# Designing a minibinder against NrdR

The target was the transcriptional repressor NrdR from Mycobacteriaceae.

Target sequence: METAVLAVVKRSGVTEPFSREKVIKGVRRACQGRQVDDDALNLLAQQVEDAVRAAGSPEVPSNEVGLAILGPLRDLDEVAYLRFASVYRSFSSAADFEREIEALRAHRGVSSA

Starting binder sequence: EEEEESKAEQLFRIADEFLERLAERNPEKAEEFKRKAKKMRENNEDEEDIKFFLADLILAVLD

A model of the two together, with the target as the first chain:
């Protein structure tokens, strides 16, 4: 039951209410130039909220919200996923990007086997 | 000269590595990315936009 207020704890220690709009806003930037419609973004935000609430805690670290975005975003658009991951995981080397792309290829291969 | 390379310059150095690799396979595409990288450097685009650019570039190289 969705009766509890869900709070997101930022790295600064500041807390704020969970917001599907903020999730959509953060993901929409990564989707610039991609064929991702608002219905897909709304579904993604719902999936993220559901995953975060499933932990049962009234507070969730912002890091955990970002982790919850990665899976649904990868399924939605691989380019948007890699863009988002590069910022979220603070990629700083060529190896970081290659490792993530190899994971995308392995995920793709599993689903097409 | 700078005592420490900026984050943006580090990211563009990564981009240069992949641009060389892309040029071996697809020179026209590599030229498009080179022009975009030059423009981004001139405009001092922020770190996140450069990472988005890198994601696009590296996918093109590894495709």
């Amino acid at each position: 039951m969705e009766t509890a207020v869900l709070a997101v704890v930022k790295r600064s220690g500041v807390t704020e209410p969970f917001s599907r709009e903020k999730v959509i806003k953060g993901v929409r930037r990564a989707c610039q130039g991609r064929q991702v419609d608002d219905d897909a973004l709304n579904l993604l935000a719902q999936q993220v909220e559901d995953a975060v609430r499933a932990a049962g805690s009234p507070e969730v670290p912002s890091n955990e919200v970002g982790l919850a975005i990665l899976g649904p975003l990868r399924d939605l658009d691989e380019v948007a996923y890699l863009r988002f991951a590069s910022v979220y995981r603070s990629f700083s080397s060529a190896a970081d990007f290659e490792r993530e792309i190899e994971a995308l290829r392995a995920h793709r291969g599993v689903s097409s086997a | 000269e700078e005592e420490e390379e900026s984050k943006a310059e580090q990211l563009f150095r990564i981009a240069d590595e992949f641009l060389e690799r892309l040029a071996e396979r697809n020179p026209e595409k590599a030229e498009e990315f080179k022009r975009k990288a030059k423009k981004m450097r001139e405009n001092n685009e922020d770190e996140e936009d450069i990472k988005f650019f890198l994601a696009d570039l590296i996918l093109a190289v590894l495709d």

All structures and binding effects described here were computed, and only experiments could confirm them.

## Hydrophobic contacts of the first and third helices

The first candidate, L59->F in the binder's third helix, came out ahead of the starting design in the prediction. Leucine had rested against target V79, L82 and I101. Phenylalanine kept V79 and L82 and traded I101 for E78, while binder L62 gained contact with target E98. The broader ring probably covered this largely nonpolar patch more fully. This candidate became the template, the best design so far and the basis for further mutations.

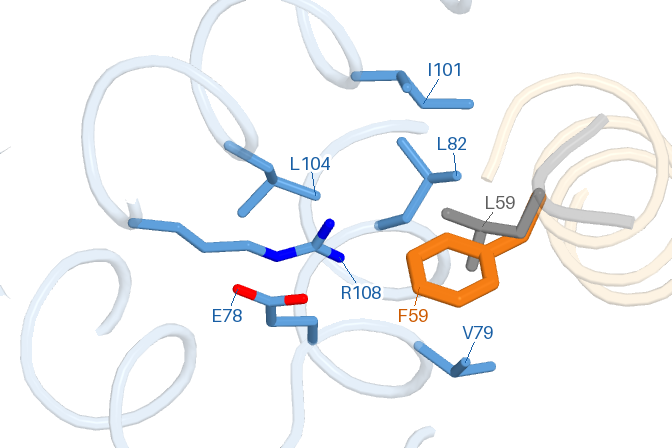
L59->F is shown with the old side chain in gray, the new one in orange, and target residues, including E78, V79, L82 and I101, in blue. Only one of the repeated predictions is pictured each time, with dashes for its possible hydrogen bonds; the text counts only contacts that most of the models share.

In the binder's first helix, F18->V fell behind the template in the prediction. The ring had lain against target A94 and E98, whereas valine only grazed A94, apparently too short to span the gap. A new contact between binder E48 and target R29 did not compensate, and F18 stayed.

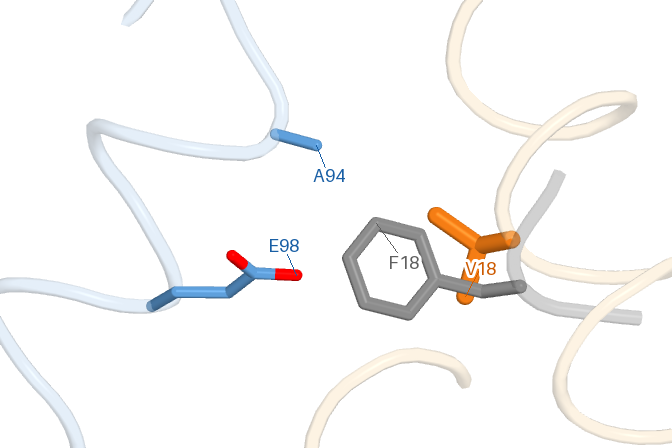
F18->V is shown with target A94 and E98.

One turn earlier in that helix, I14->R came out far behind in the prediction. Isoleucine had fitted against target S93 and A94, but arginine made only a glancing contact with A94. A long, charged side chain seemed a poor substitute for a compact hydrophobic one beside these small residues.

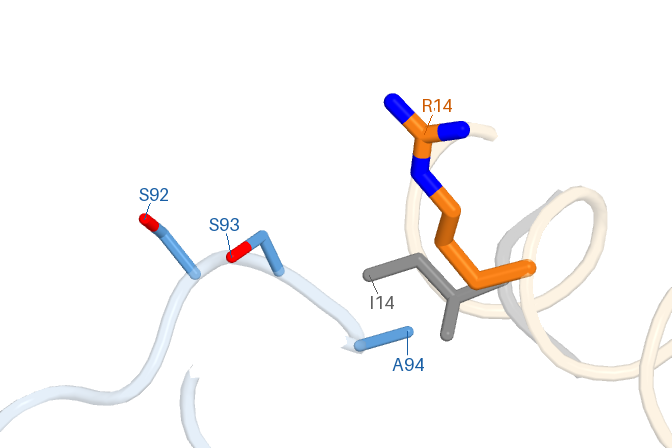
I14->R is shown with target S92, S93 and A94.

## The middle of the third helix and the first-helix flank

F52->Y finished about level with the template in the prediction. Tyrosine lay against target R29, A30, R83 and V87 just as phenylalanine had, and binder E48 gained contact with R29. The added hydroxyl appeared to be tolerated without offering an advantage, so F52 was retained.

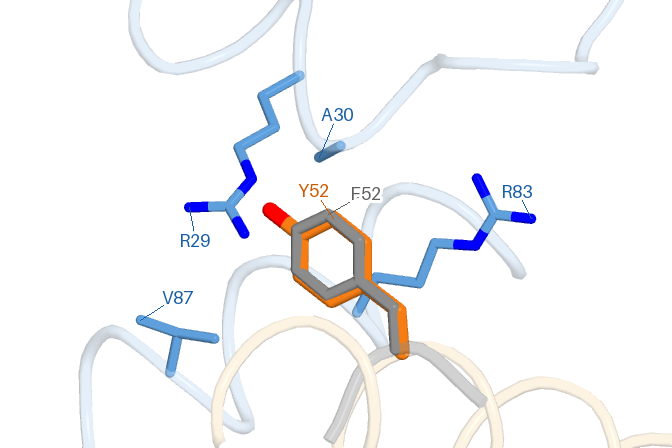
F52->Y is shown with target R29, A30, R83 and V87.

The prediction put A55->L far behind. Alanine's methyl group had nestled against target L82 and R83, and with leucine in its place the binder could not be positioned reliably. The likely explanation was that the helix approached the target too closely here to admit a larger side chain.

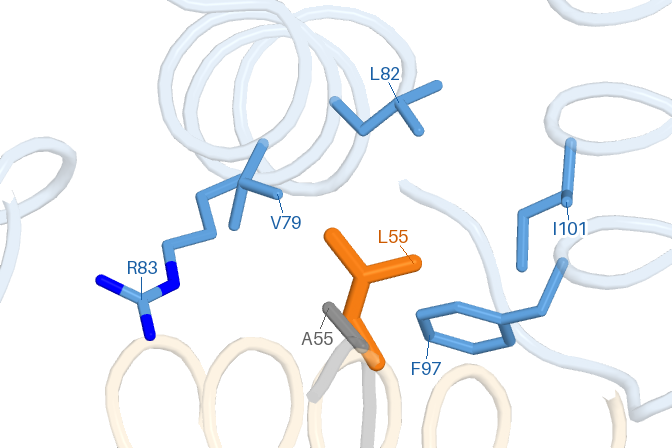
A55->L is shown with target residues including L82, R83 and F97.

With F52->W, the candidate came out behind in the prediction. Tryptophan preserved the contacts with target R29, A30, R83 and V87 and added a hydrogen bond to the backbone of R83. These contacts did not explain the setback, although the larger ring system may have fitted less comfortably.

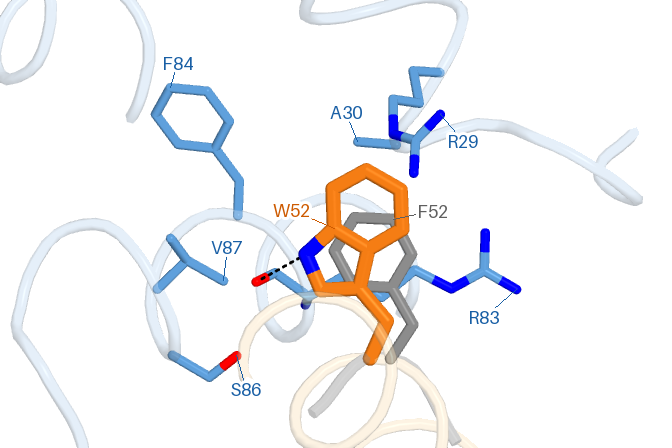
F52->W is shown with target residues including R29, A30, R83 and V87.

F52->Q also trailed the template in the prediction. Glutamine still lay against target R29 and R83 and formed a hydrogen bond to the backbone of A30, but it lost the nonpolar contacts with A30 and V87. Taken together, the substitutions suggested that a single aromatic ring suited this site, and that an extra hydrogen bond did not guarantee a gain.

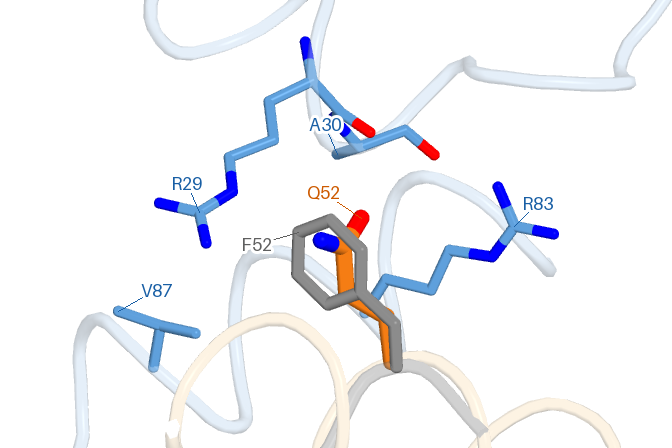
F52->Q is shown with target R29, A30, R83 and V87.

Back on the first helix, F18->L came out behind in the prediction. Leucine made no lasting contact with the target, where phenylalanine had reached A94 and E98. Since valine had also fallen short, this template seemed to need the ring's reach as well as its hydrophobicity.

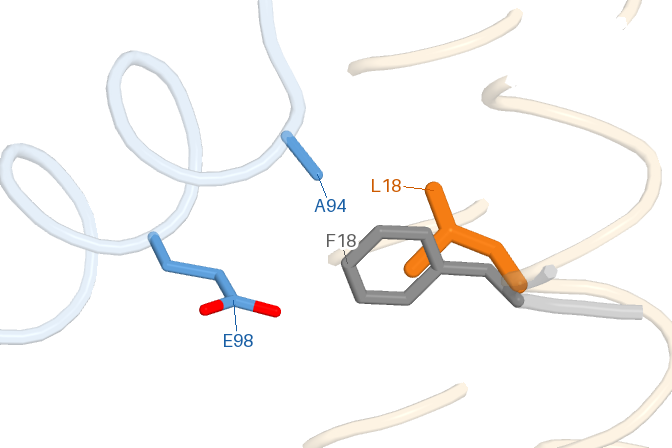
F18->L is shown with target A94 and E98.

## The binder's C-terminus

D63->N left the predicted standing essentially unchanged, and the template was kept. Aspartate had formed a salt bridge with target R108 while sitting close to the like charge of target E78. Asparagine removed that charge and made a hydrogen bond to R108, so relief from repulsion may have offset the loss of the salt bridge.

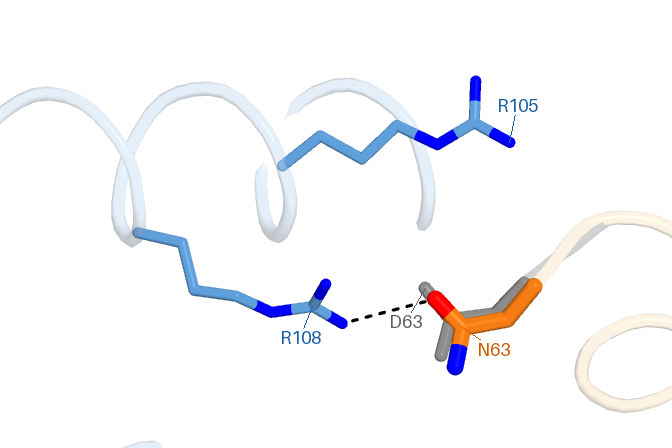
D63->N is shown with target R105 and R108.

D63->S moved ahead in the prediction and became the new template. Serine gave up both the salt bridge to target R108 and the repulsion from E78, and merely brushed R105. Charge removal alone could not account for the gain, because asparagine was neutral too. Serine's smaller size may have helped, but the contacts left the cause unsettled.

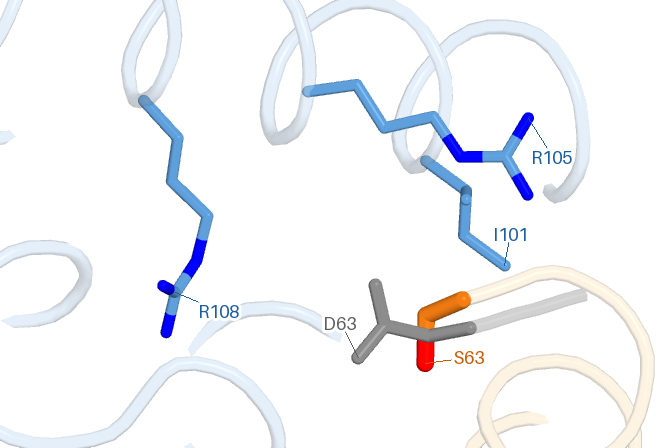
D63->S is shown with target I101, R105 and R108.

## Side-chain size along the hydrophobic face

I14->K landed far behind the new template in the prediction. Lysine lay along target S92 and S93, abandoning the contact isoleucine had made with A94. Binder F18 also lost touch with target E98, although binder A55 gained target F97. As with arginine, a flexible, positively charged side chain appeared unable to replace the close fit of isoleucine.

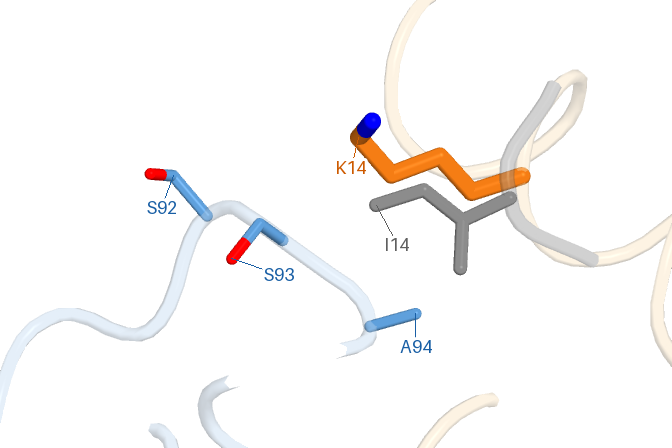
I14->K is shown with target S92, S93 and A94.

For A55->F, the prediction was likewise far behind the template. No dependable binding arrangement emerged, so there were no new contacts to interpret. A rigid ring presumably could not fit where alanine had sat against target L82 and R83, in keeping with the leucine result.

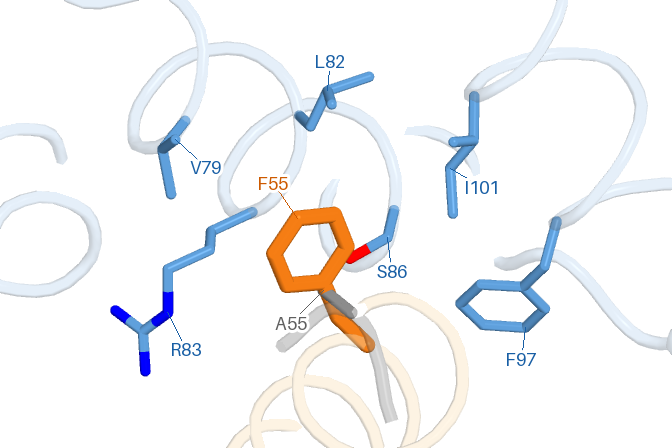
A55->F is shown with target residues including L82, R83 and S86.

F59->V dropped far behind in the prediction. Phenylalanine had covered target E78, V79 and L82, while valine only skimmed L82 and I101, and binder L62 lost its contact with target E98. The order at this position, phenylalanine ahead of leucine and valine well behind phenylalanine, pointed to a space that rewarded hydrophobic bulk.

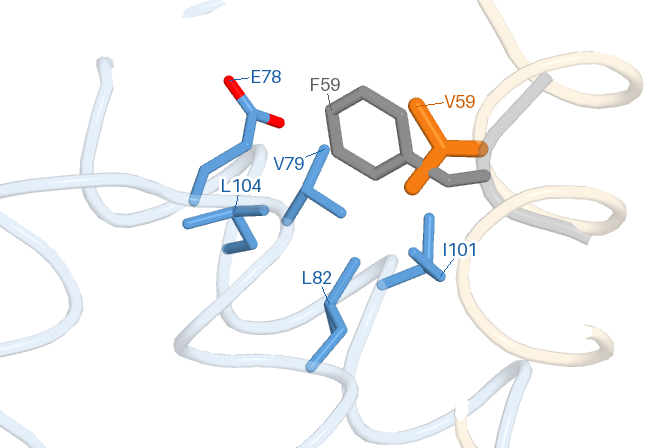
F59->V is shown with target E78, V79, L82, I101 and L104.

At the neighboring position, I58->F came out ahead in the prediction and was carried forward as the template. Isoleucine had touched target F97 and I101. The ring kept F97 and exchanged I101 for A94 and E98, and binder F59 gained target L104. Meanwhile, binder F18 lost its contacts with A94 and E98, and binder K51 lost a hydrogen bond to the backbone of target F91. F58 thus seemed to take over the surface F18 had covered, with the improved fit outweighing those losses.

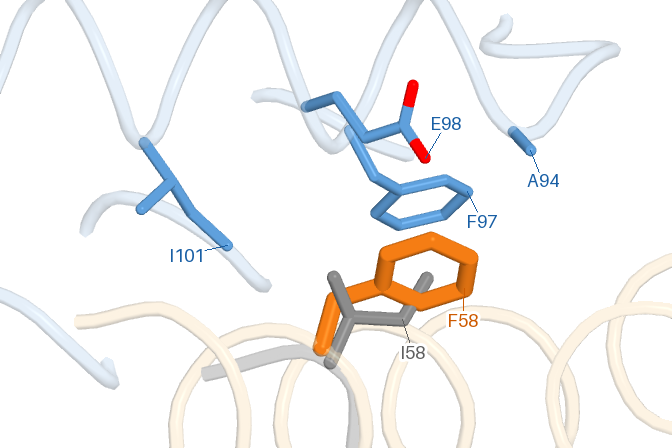
I58->F is shown with target A94, F97, E98 and I101.

## The rim and the center of the interface

Q10->R, in the binder's first helix, came out roughly even with the template in the prediction and was not adopted. Glutamine had made no persistent target contact, and arginine reached just far enough to graze target S92. The position was probably too peripheral for the added charge to matter.

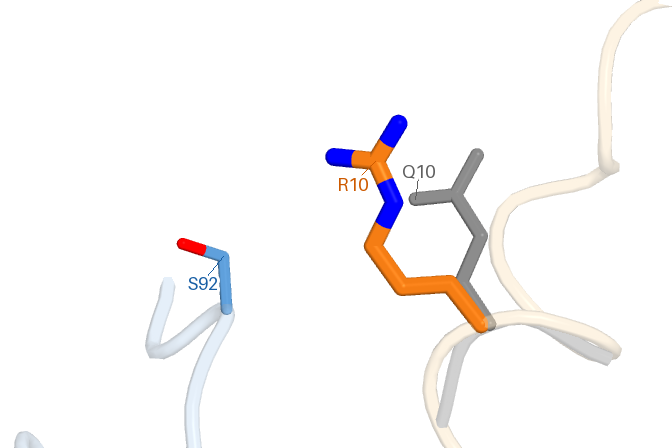
Q10->R is shown with target S92.

The candidate carrying A55->I finished far behind in the prediction. Like leucine and phenylalanine, isoleucine left the binder without a trustworthy placement on the target. With every larger side chain tried giving this result, the space beside target L82 and R83 appeared to allow little more than a methyl group.

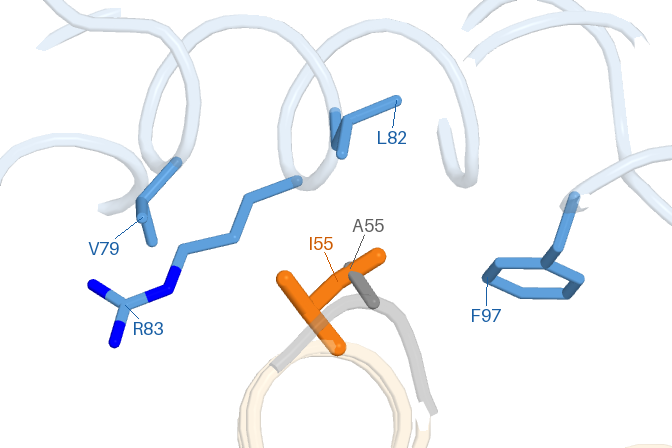
A55->I is shown with target V79, L82, R83 and F97.

Near the start of the third helix, E48->D made no appreciable difference in the prediction, and E48 remained. The shorter aspartate kept the salt bridge to target R29 and the contact with V87, though it no longer lay against R29. Retaining the negative charge was probably enough to preserve the main interaction.

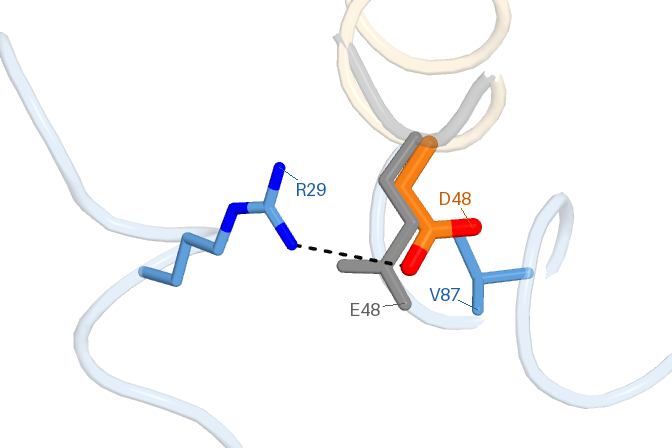
E48->D is shown with target R29 and V87.

## The resulting interface

The best design overall carried I58->F + L59->F + D63->S. It came out far ahead of the starting design in the prediction, with a confidently modelled interface.

Final binder sequence: EEEEESKAEQLFRIADEFLERLAERNPEKAEEFKRKAKKMRENNEDEEDIKFFLADLFFAVLS

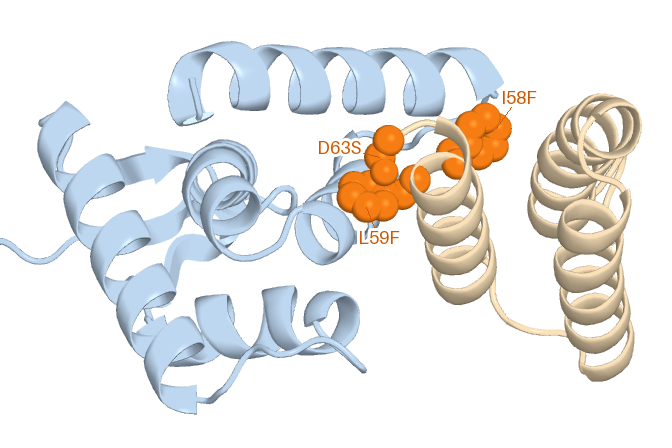
The whole final complex is shown with the target in pale blue, the binder in pale orange, and side chains that differ from the start as orange spheres.

The predictions favored a binder whose third helix presented a hydrophobic face with carefully placed bulk. Phenylalanine was preferred at binder position 58, against target A94, F97 and E98, and at 59, against target E78, V79, L82 and L104. Position 52 called for phenylalanine or tyrosine over target R29, A30, R83 and V87. Amid these rings, position 55 needed to stay as small as alanine. Binder L54 and L62, which were never varied, extended the face to target F97 and I101.

On the first helix, the predictions favored isoleucine at position 14, beside target S92, S93 and A94. F18 was preferred over smaller side chains, but only before F58 took over its contacts. Around the rim, modelled salt bridges joined binder D46, E48 and D49 to target R29, binder D56 to target R83, and binder R21 to target E98. Of these binder positions only 48 was varied, and either acidic residue served. At position 63, serine was favored over aspartate and asparagine.

The predictions weighed most heavily against bulk at position 55, long positively charged side chains at 14, and shrinking 59 to valine. They also disfavored tryptophan and glutamine at 52, despite the hydrogen bonds those residues added.